# Designing a minibinder against a DUF1292 protein

The target is a DUF1292 domain-containing protein from Pseudomonadota.

Target sequence: MNDNDKFDAFDFIINEEDEVMLLLYAREGEAKDAVIEIDAGNRSAVLYRNEEDGVVIDRIPDDAFDSLQDADSLMVCELSREEKEEDVEIVRAYEADIVL

Starting binder: MSKKKSALLQALAELLGEEKFKELIEEYKEEGEKRPDFAIAKILKKGINILDELAKEGSPEVKEIVERLREEIYFYIAEKMLEEYKKKKKKKKQ

This is the structural model for those sequences.
């Protein structure tokens, strides 16, 4: 990623097939039985990477939110936090079950 | 086809068996002609889900192999989505 692609805590990617992936900077601990609980009224969510770690998603962009309405799961990609894009690596990739 | 995606497809074929793998490839043939990378991602996801069902009654060793392959498949898919995202960002800047 370059400087223009950096994000504070999370970001959403949608590909041309309307598949959605949530980007995070890597957190401690492995993901296990990941679930994302969506609050449709506020267009927000909490991603539970495991039983002990919940990540607050305070705003889901409208295009991502629309795509998630009929989805059963969401791809999640955890990235290393690096200053140079060439050094950024995928630390974990998994699916989280969607709960509305 | 890159070496990484070929290795993942070969691993899936070996675990599913030739007949089941051919059925899976044929199911996505039309999509593969139009959008090859998308079809491969769908094949990999569906294939690993079939293996998960089969592995439920398998040994712990089989379950570990399937879980390892699942992790590799998700890494591949995430890489492709990130590459696509980065291309869109570069086009916007130009």
């Amino acid at each position: 990623m370059n400087d223009n692609d950096k994000f504070d805590a999370f970001d959403f990617i949608i590909n041309e097939e309307d598949e959605v992936m949530l980007l995070l900077y890597a957190r401690e601990g492995e993901a296990k039985d990941a679930v994302i609980e969506i609050d449709a009224g506020n267009r927000s969510a909490v991603l539970y990477r495991n039983e002990e770690d919940g990540v607050v998603i305070d705003r889901i962009p409208d295009d991502a939110f629309d795509s998630l309405q009929d989805a059963d799961s969401l791809m999640v990609c955890e990235l290393s936090r690096e200053e140079k894009e060439e050094d950024v690596e995928i630390v974990r990739a998994y699916e989280a079950d969607i709960v509305l | 086809m890159s070496k990484k995606k070929s290795a993942l497809l070969q691993a899936l074929a070996e675990l599913l068996g030739e007949e089941k793998f051919k059925e899976l490839i044929e199911e996505y043939k039309e999509e593969g002609e139009k959008r090859p990378d998308f079809a491969i991602a769908k094949i990999l996801k569906k294939g690993i889900n079939i293996l998960d069902e089969l592995a439920k009654e398998g040994s712990p060793e089989v379950k570990e192999i399937v879980e390892r392959l699942r992790e590799e498949i998700y890494f591949y898919i995430a890489e492709k989505m990130l590459e696509e995202y980065k291309k869109k960002k570069k086009k916007k800047k130009q």

All structures and outcomes here are computed rather than measured, so real binding may differ.

## 1. F38R/A78Y

The predicted verdict on F38R/A78Y is a large loss against the starting binder, which remains the working design. On binder helix 3, R38 trades phenylalanine's packing on target E19 for salt bridges with target E16 and E17. On helix 4, the small A78 fits against target M21 and C77, whereas tyrosine leaves C77 and reaches target L23 and L79. Crowding there, or losing the ring at 38, may outweigh the new charge pairs.

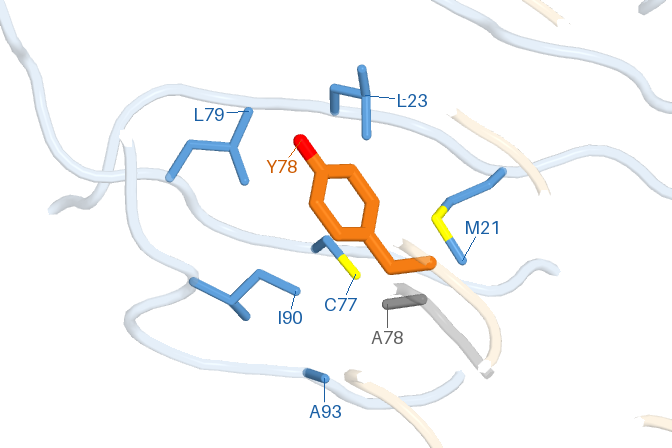
A78Y near target M21, L23, C77 and L79, with the old side chain gray, the new one orange and target residues blue. The close-ups each come from a single predicted structure, whose polar contacts are dashed; only those that persist from model to model count as bonds in the text.

## 2. N49R/K86R

Carrying N49R/K86R, the binder is expected to attach more firmly, and this becomes the working design. N49 on helix 3 has no lasting partner, but the longer, positive arginine reaches target E95 and D97. On helix 4, R86 keeps lysine's salt bridge to target E85 and adds packing. Both swaps suit an acidic surface, and either could account for the gain.

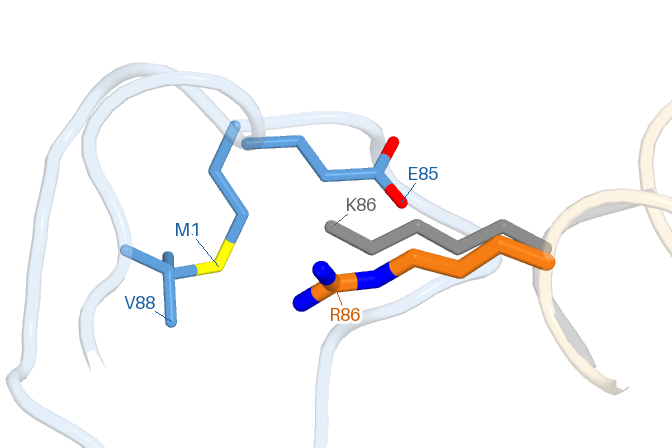
K86R near target M1, E85 and V88.

## 3. F38Y/K45R/I77V

F38Y/K45R/I77V pushes predicted binding upward, and all three swaps are kept. Y38 preserves an aromatic ring, now lying against target N15, E16 and E17. R45 still pairs with target E19 and E95 but shifts its packing to target M75, which the smaller V77 continues to touch. Binder R35 gains a hydrogen bond to the backbone of target E16, while binder Y74 loses one to target E95. A better fit around the target's E16–E17 loop is a plausible reason.

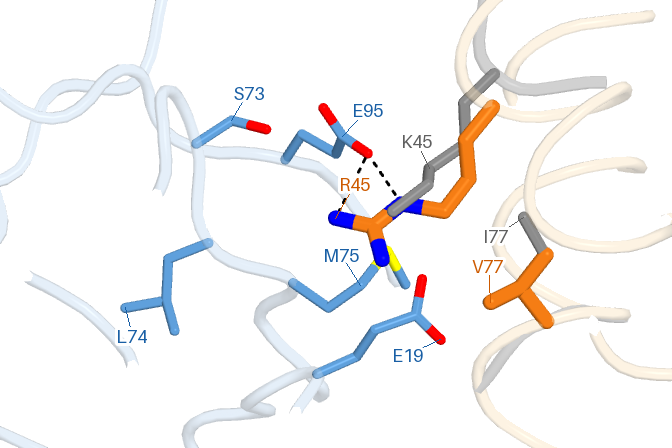
K45R and I77V near target E19, M75 and E95.

## 4. Y74W/Y85N

In silico, Y74W/Y85N should lower affinity sharply, so the working design stands. Both sites lie on helix 4. W74 meets the same target residues as tyrosine (M75, A93, Y94 and E95), and N85 still touches target I13, so these contacts alone do not explain the drop. Tryptophan may fit less well, or small, polar asparagine may cover the isoleucine poorly.

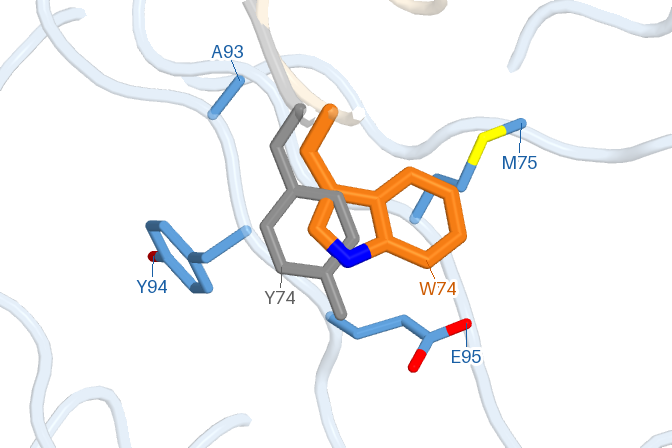
Y74W near target M75, A93, Y94 and E95.

## 5. Y74V/R86Y

Modelled binding for Y74V/R86Y is far weaker than for the working design, and the pair is dropped. V74 keeps tyrosine's neighbours but offers them much less surface. Y86 rests against target E85, which R86 now only grazes, but carries no complementary charge. Binder R45 also loses its salt bridge to target E19, and binder A78 its contact with target M21, suggesting a wider loosening.

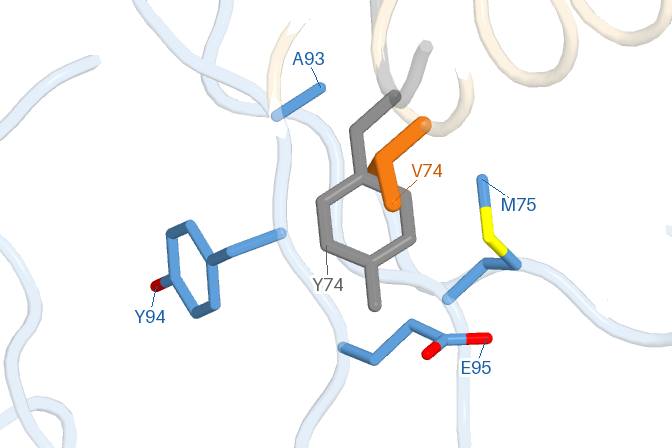
Y74V near target M75, A93, Y94 and E95.

## 6. R49L/F75Q

For R49L/F75Q the computed verdict is a loss, and neither swap is kept. Uncharged L49 gives up the salt bridges to target E95 and D97. On helix 4, F75 lies against target I90 and R92, while glutamine retains only I90. Lost charge pairing and reduced packing could both contribute.

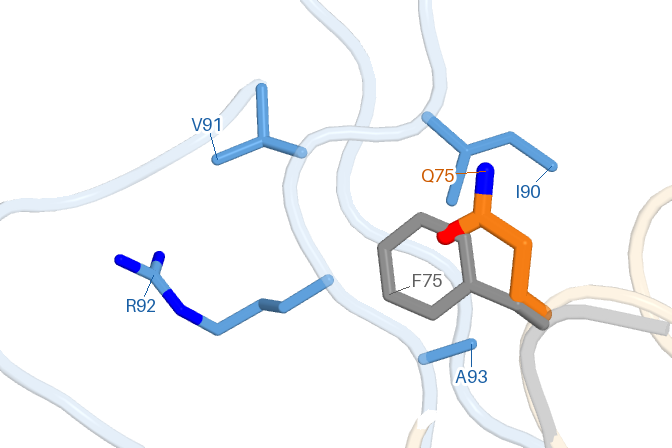
F75Q near target I90 and R92.

## 7. R35F/K42N

With R35F/K42N, the binder is predicted to attach about as firmly, leaving the working design unchanged. In a binder loop, F35 replaces arginine's polar bonds to target E16 and E17 with packing. On helix 3, N42 exchanges a salt bridge to target E17 for a hydrogen bond to target E19. Either the new contacts compensate or these charge pairs contribute little.

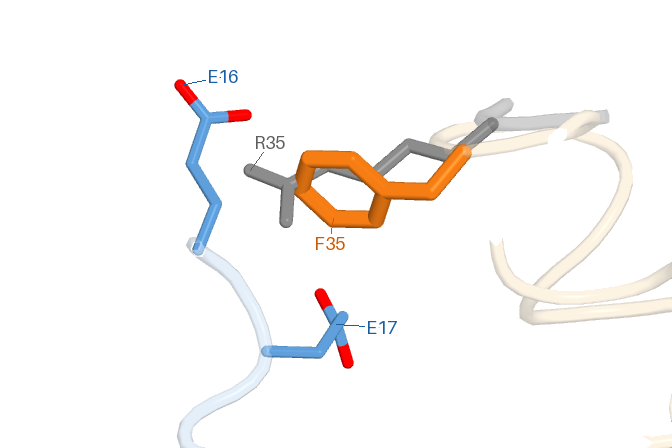
R35F near target E16 and E17.

## 8. Y38N/E79W

Y38N/E79W pushes modelled binding downward and is set aside. Y38 spans target N15, E16 and E17, whereas the short asparagine only brushes E17. Binder R35 and E84 also lose their hydrogen bonds to the backbone of target E16. Despite its size, W79 on helix 4 makes less contact with target I90 than glutamate does. Poorer packing at either site may be responsible.

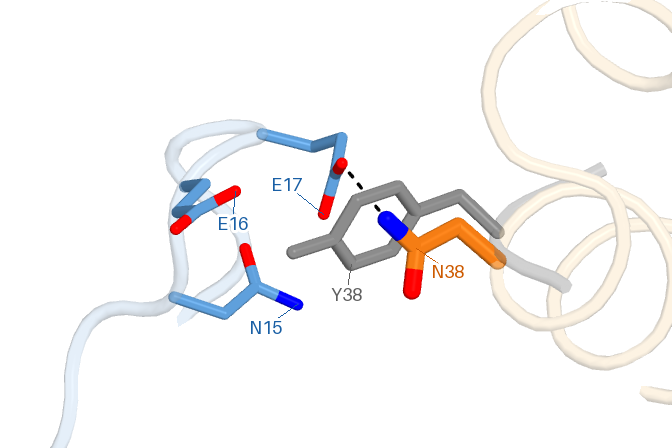
Y38N near target N15, E16 and E17.

## 9. K5A/E31L

In silico, K5A/E31L should raise affinity, and both swaps join the working design. E31 on helix 2 holds a negative charge close to target E17. Leucine removes that likely repulsion and packs against E17 instead, while binder K42 moves its salt bridge to target E19. Position 5 on helix 1 makes no lasting target contact either way, so E31L is the likelier cause, though it is not tested alone.

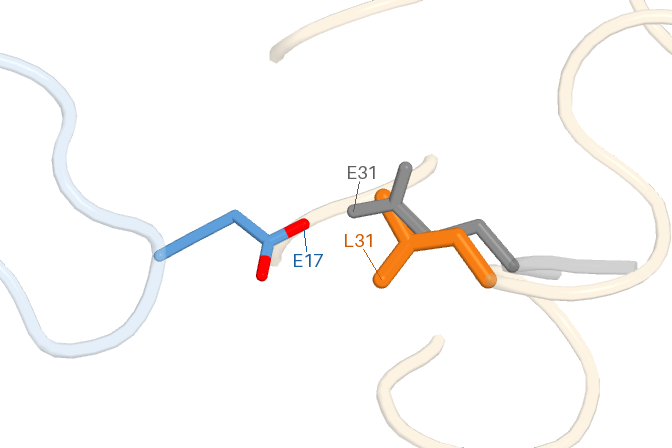
E31L near target E17.

## 10. K22N/R68K/K89R

Predicted binding for K22N/R68K/K89R seems level with the working design, which is retained. Binder positions 22 and 68 do not engage the target before or after. R89, late in helix 4, gains a salt bridge with target E85. This may add little because binder R86 already pairs with that glutamate.

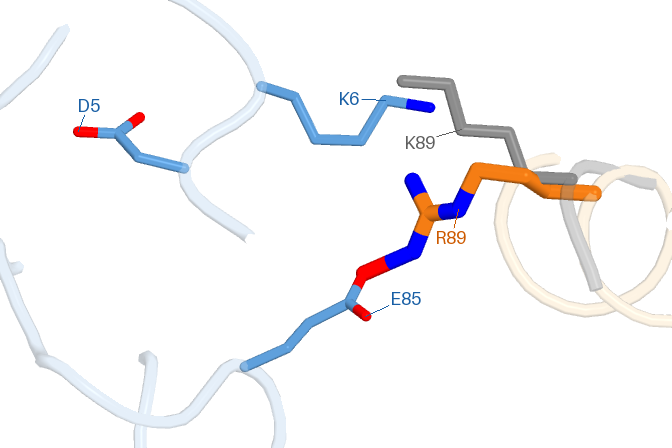
K89R near target D5, K6 and E85.

## 11. Y38K/Y74R

The predicted verdict on Y38K/Y74R is a large loss, and the swaps are discarded. K38 touches target E17 but no longer N15 or E16. R74 keeps tyrosine's neighbours and adds a salt bridge to target E95, while binder L31, K42 and R45 each lose some packing. Even on an acidic target, positive charge appears a poor exchange for this pair of rings.

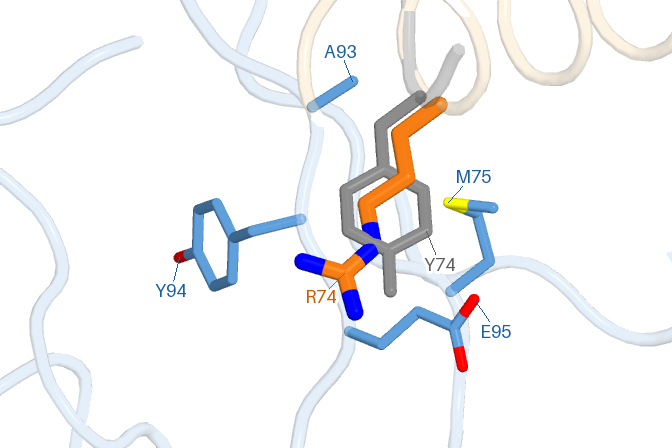
Y74R near target M75, A93, Y94 and E95.

## 12. A7S/K89R

Carrying A7S/K89R, the binder is expected to hold on about equally well, so nothing is carried forward. Neither alanine nor serine at position 7 on helix 1 engages the target. This time R89 finds no stable partner either, suggesting that its earlier salt bridge is easily broken.

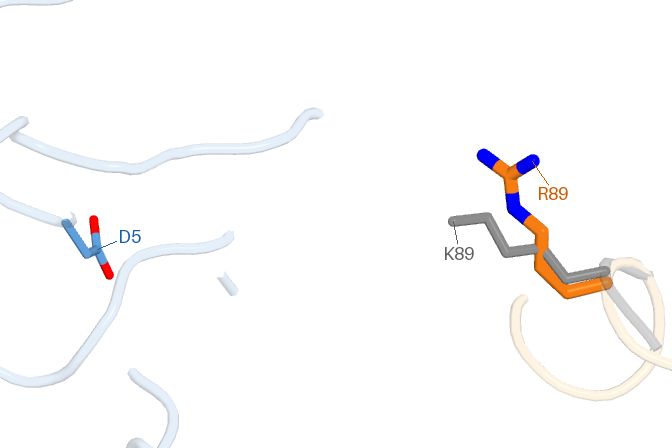
K89R near target D5.

## 13. Q10K/A13K/K89R

Q10K/A13K/K89R leaves predicted binding basically where it is, and the working design stays. The new lysines on helix 1 form no lasting target contacts, while R89 now leans against target D5. Adding positive charge away from the interface seems to offer little.

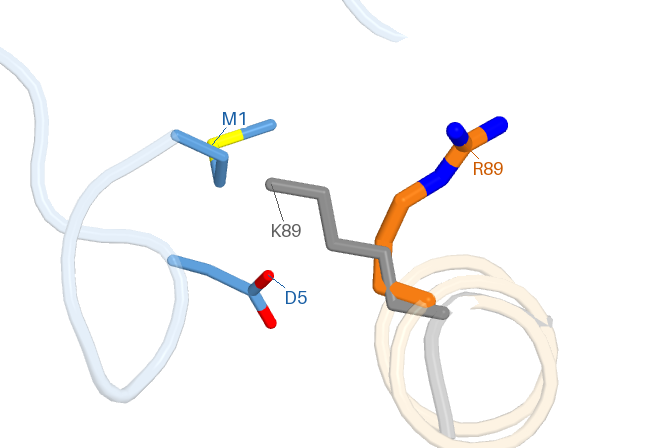
K89R near target M1 and D5.

## 14. R35S/L82M

In silico, R35S/L82M should not appreciably alter affinity, and it is not adopted. S35 loses the salt bridge to target E16. On helix 4, M82 keeps leucine's contact with target L23 and adds target M21, although binder R86 loses its pairing with target E85. Extra nonpolar packing may offset the losses, or all these changes may be minor.

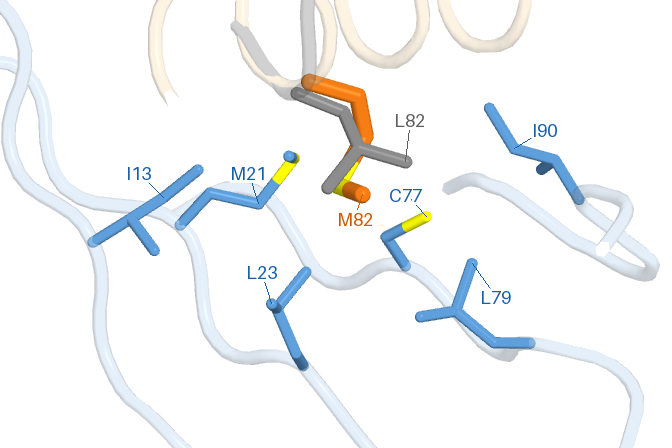
L82M near target I13, M21, L23 and I90.

## 15. R49L/Y74I/K89N

Computed binding for R49L/Y74I/K89N is weaker than for the working design, which stays in place. L49 again forfeits the salt bridges to target E95 and D97. I74 still meets target A93, Y94 and E95 but, being shorter than tyrosine, misses M75. A new hydrogen bond from N89 to target D5 apparently cannot make up the difference.

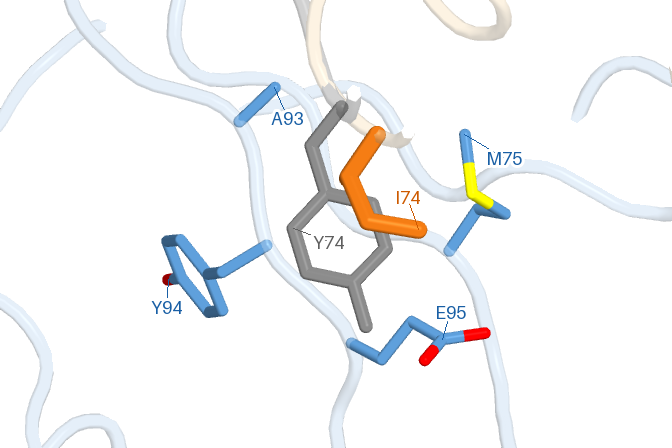
Y74I near target M75, A93, Y94 and E95.

## 16. Y74R/M81I

For Y74R/M81I the modelled verdict is a large loss, and the pair is rejected. R74 bridges to target E95 but loses target M75. On helix 4, flexible M81 reaches target E19, V20, M21 and M75, while branched isoleucine touches only target I13 and M21. Both swaps withdraw packing from M75, which may explain the drop.

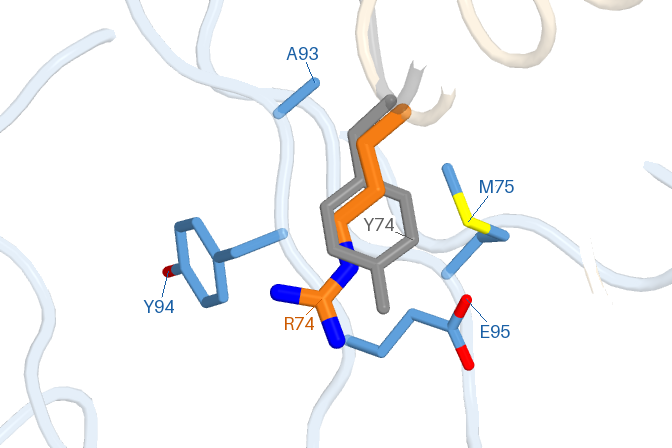
Y74R near target M75, A93, Y94 and E95.

## What this target wants from a binder

The best is design 9, which carries K5A/E31L/F38Y/K45R/N49R/I77V/K86R. It is predicted to bind far better than the starting binder, with a confidently modelled interface.

Final binder: MSKKASALLQALAELLGEEKFKELIEEYKELGEKRPDYAIAKILRKGIRILDELAKEGSPEVKEIVERLREEIYFYVAEKMLEEYRKKKKKKKQ

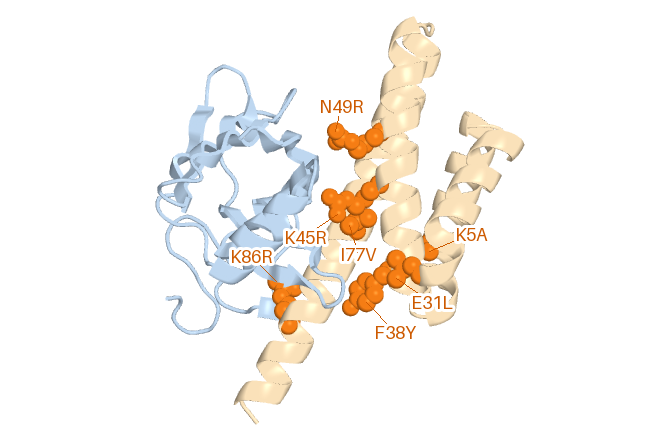
The final complex, with the target pale blue, the binder pale orange and side chains that differ from the start as orange spheres.

The predictions favor a largely nonpolar face of helix 4 against the target's strands. Binder Y74, V77 and M81 gather around target M75, and binder F75 covers target I90 and R92. The binder's small A78 fits against target M21 and C77, while its L82 and Y85 meet target L23 and I13. Methionine appears acceptable at 82. Tyrosine at 74 is the most consistent preference: every design replacing it fares worse, though always alongside other swaps.

Around this core, the predictions favor positive side chains that reach acidic partners: binder R45 for target E19 and E95, R49 for target E95 and D97, and R86 for target E85. Beside the target's E16–E17 loop, they favor an aromatic residue at binder position 38 and a nonpolar one at 31. Binder positions 35, 42 and 89 look more tolerant.

Because the swaps come in groups, the cautions are inferences. The predictions argue against giving up the rings at binder positions 38, 74, 75 and 85, adding bulk at 78 or 79, branching at 81, removing the charge at 49, or placing an acid next to target E17.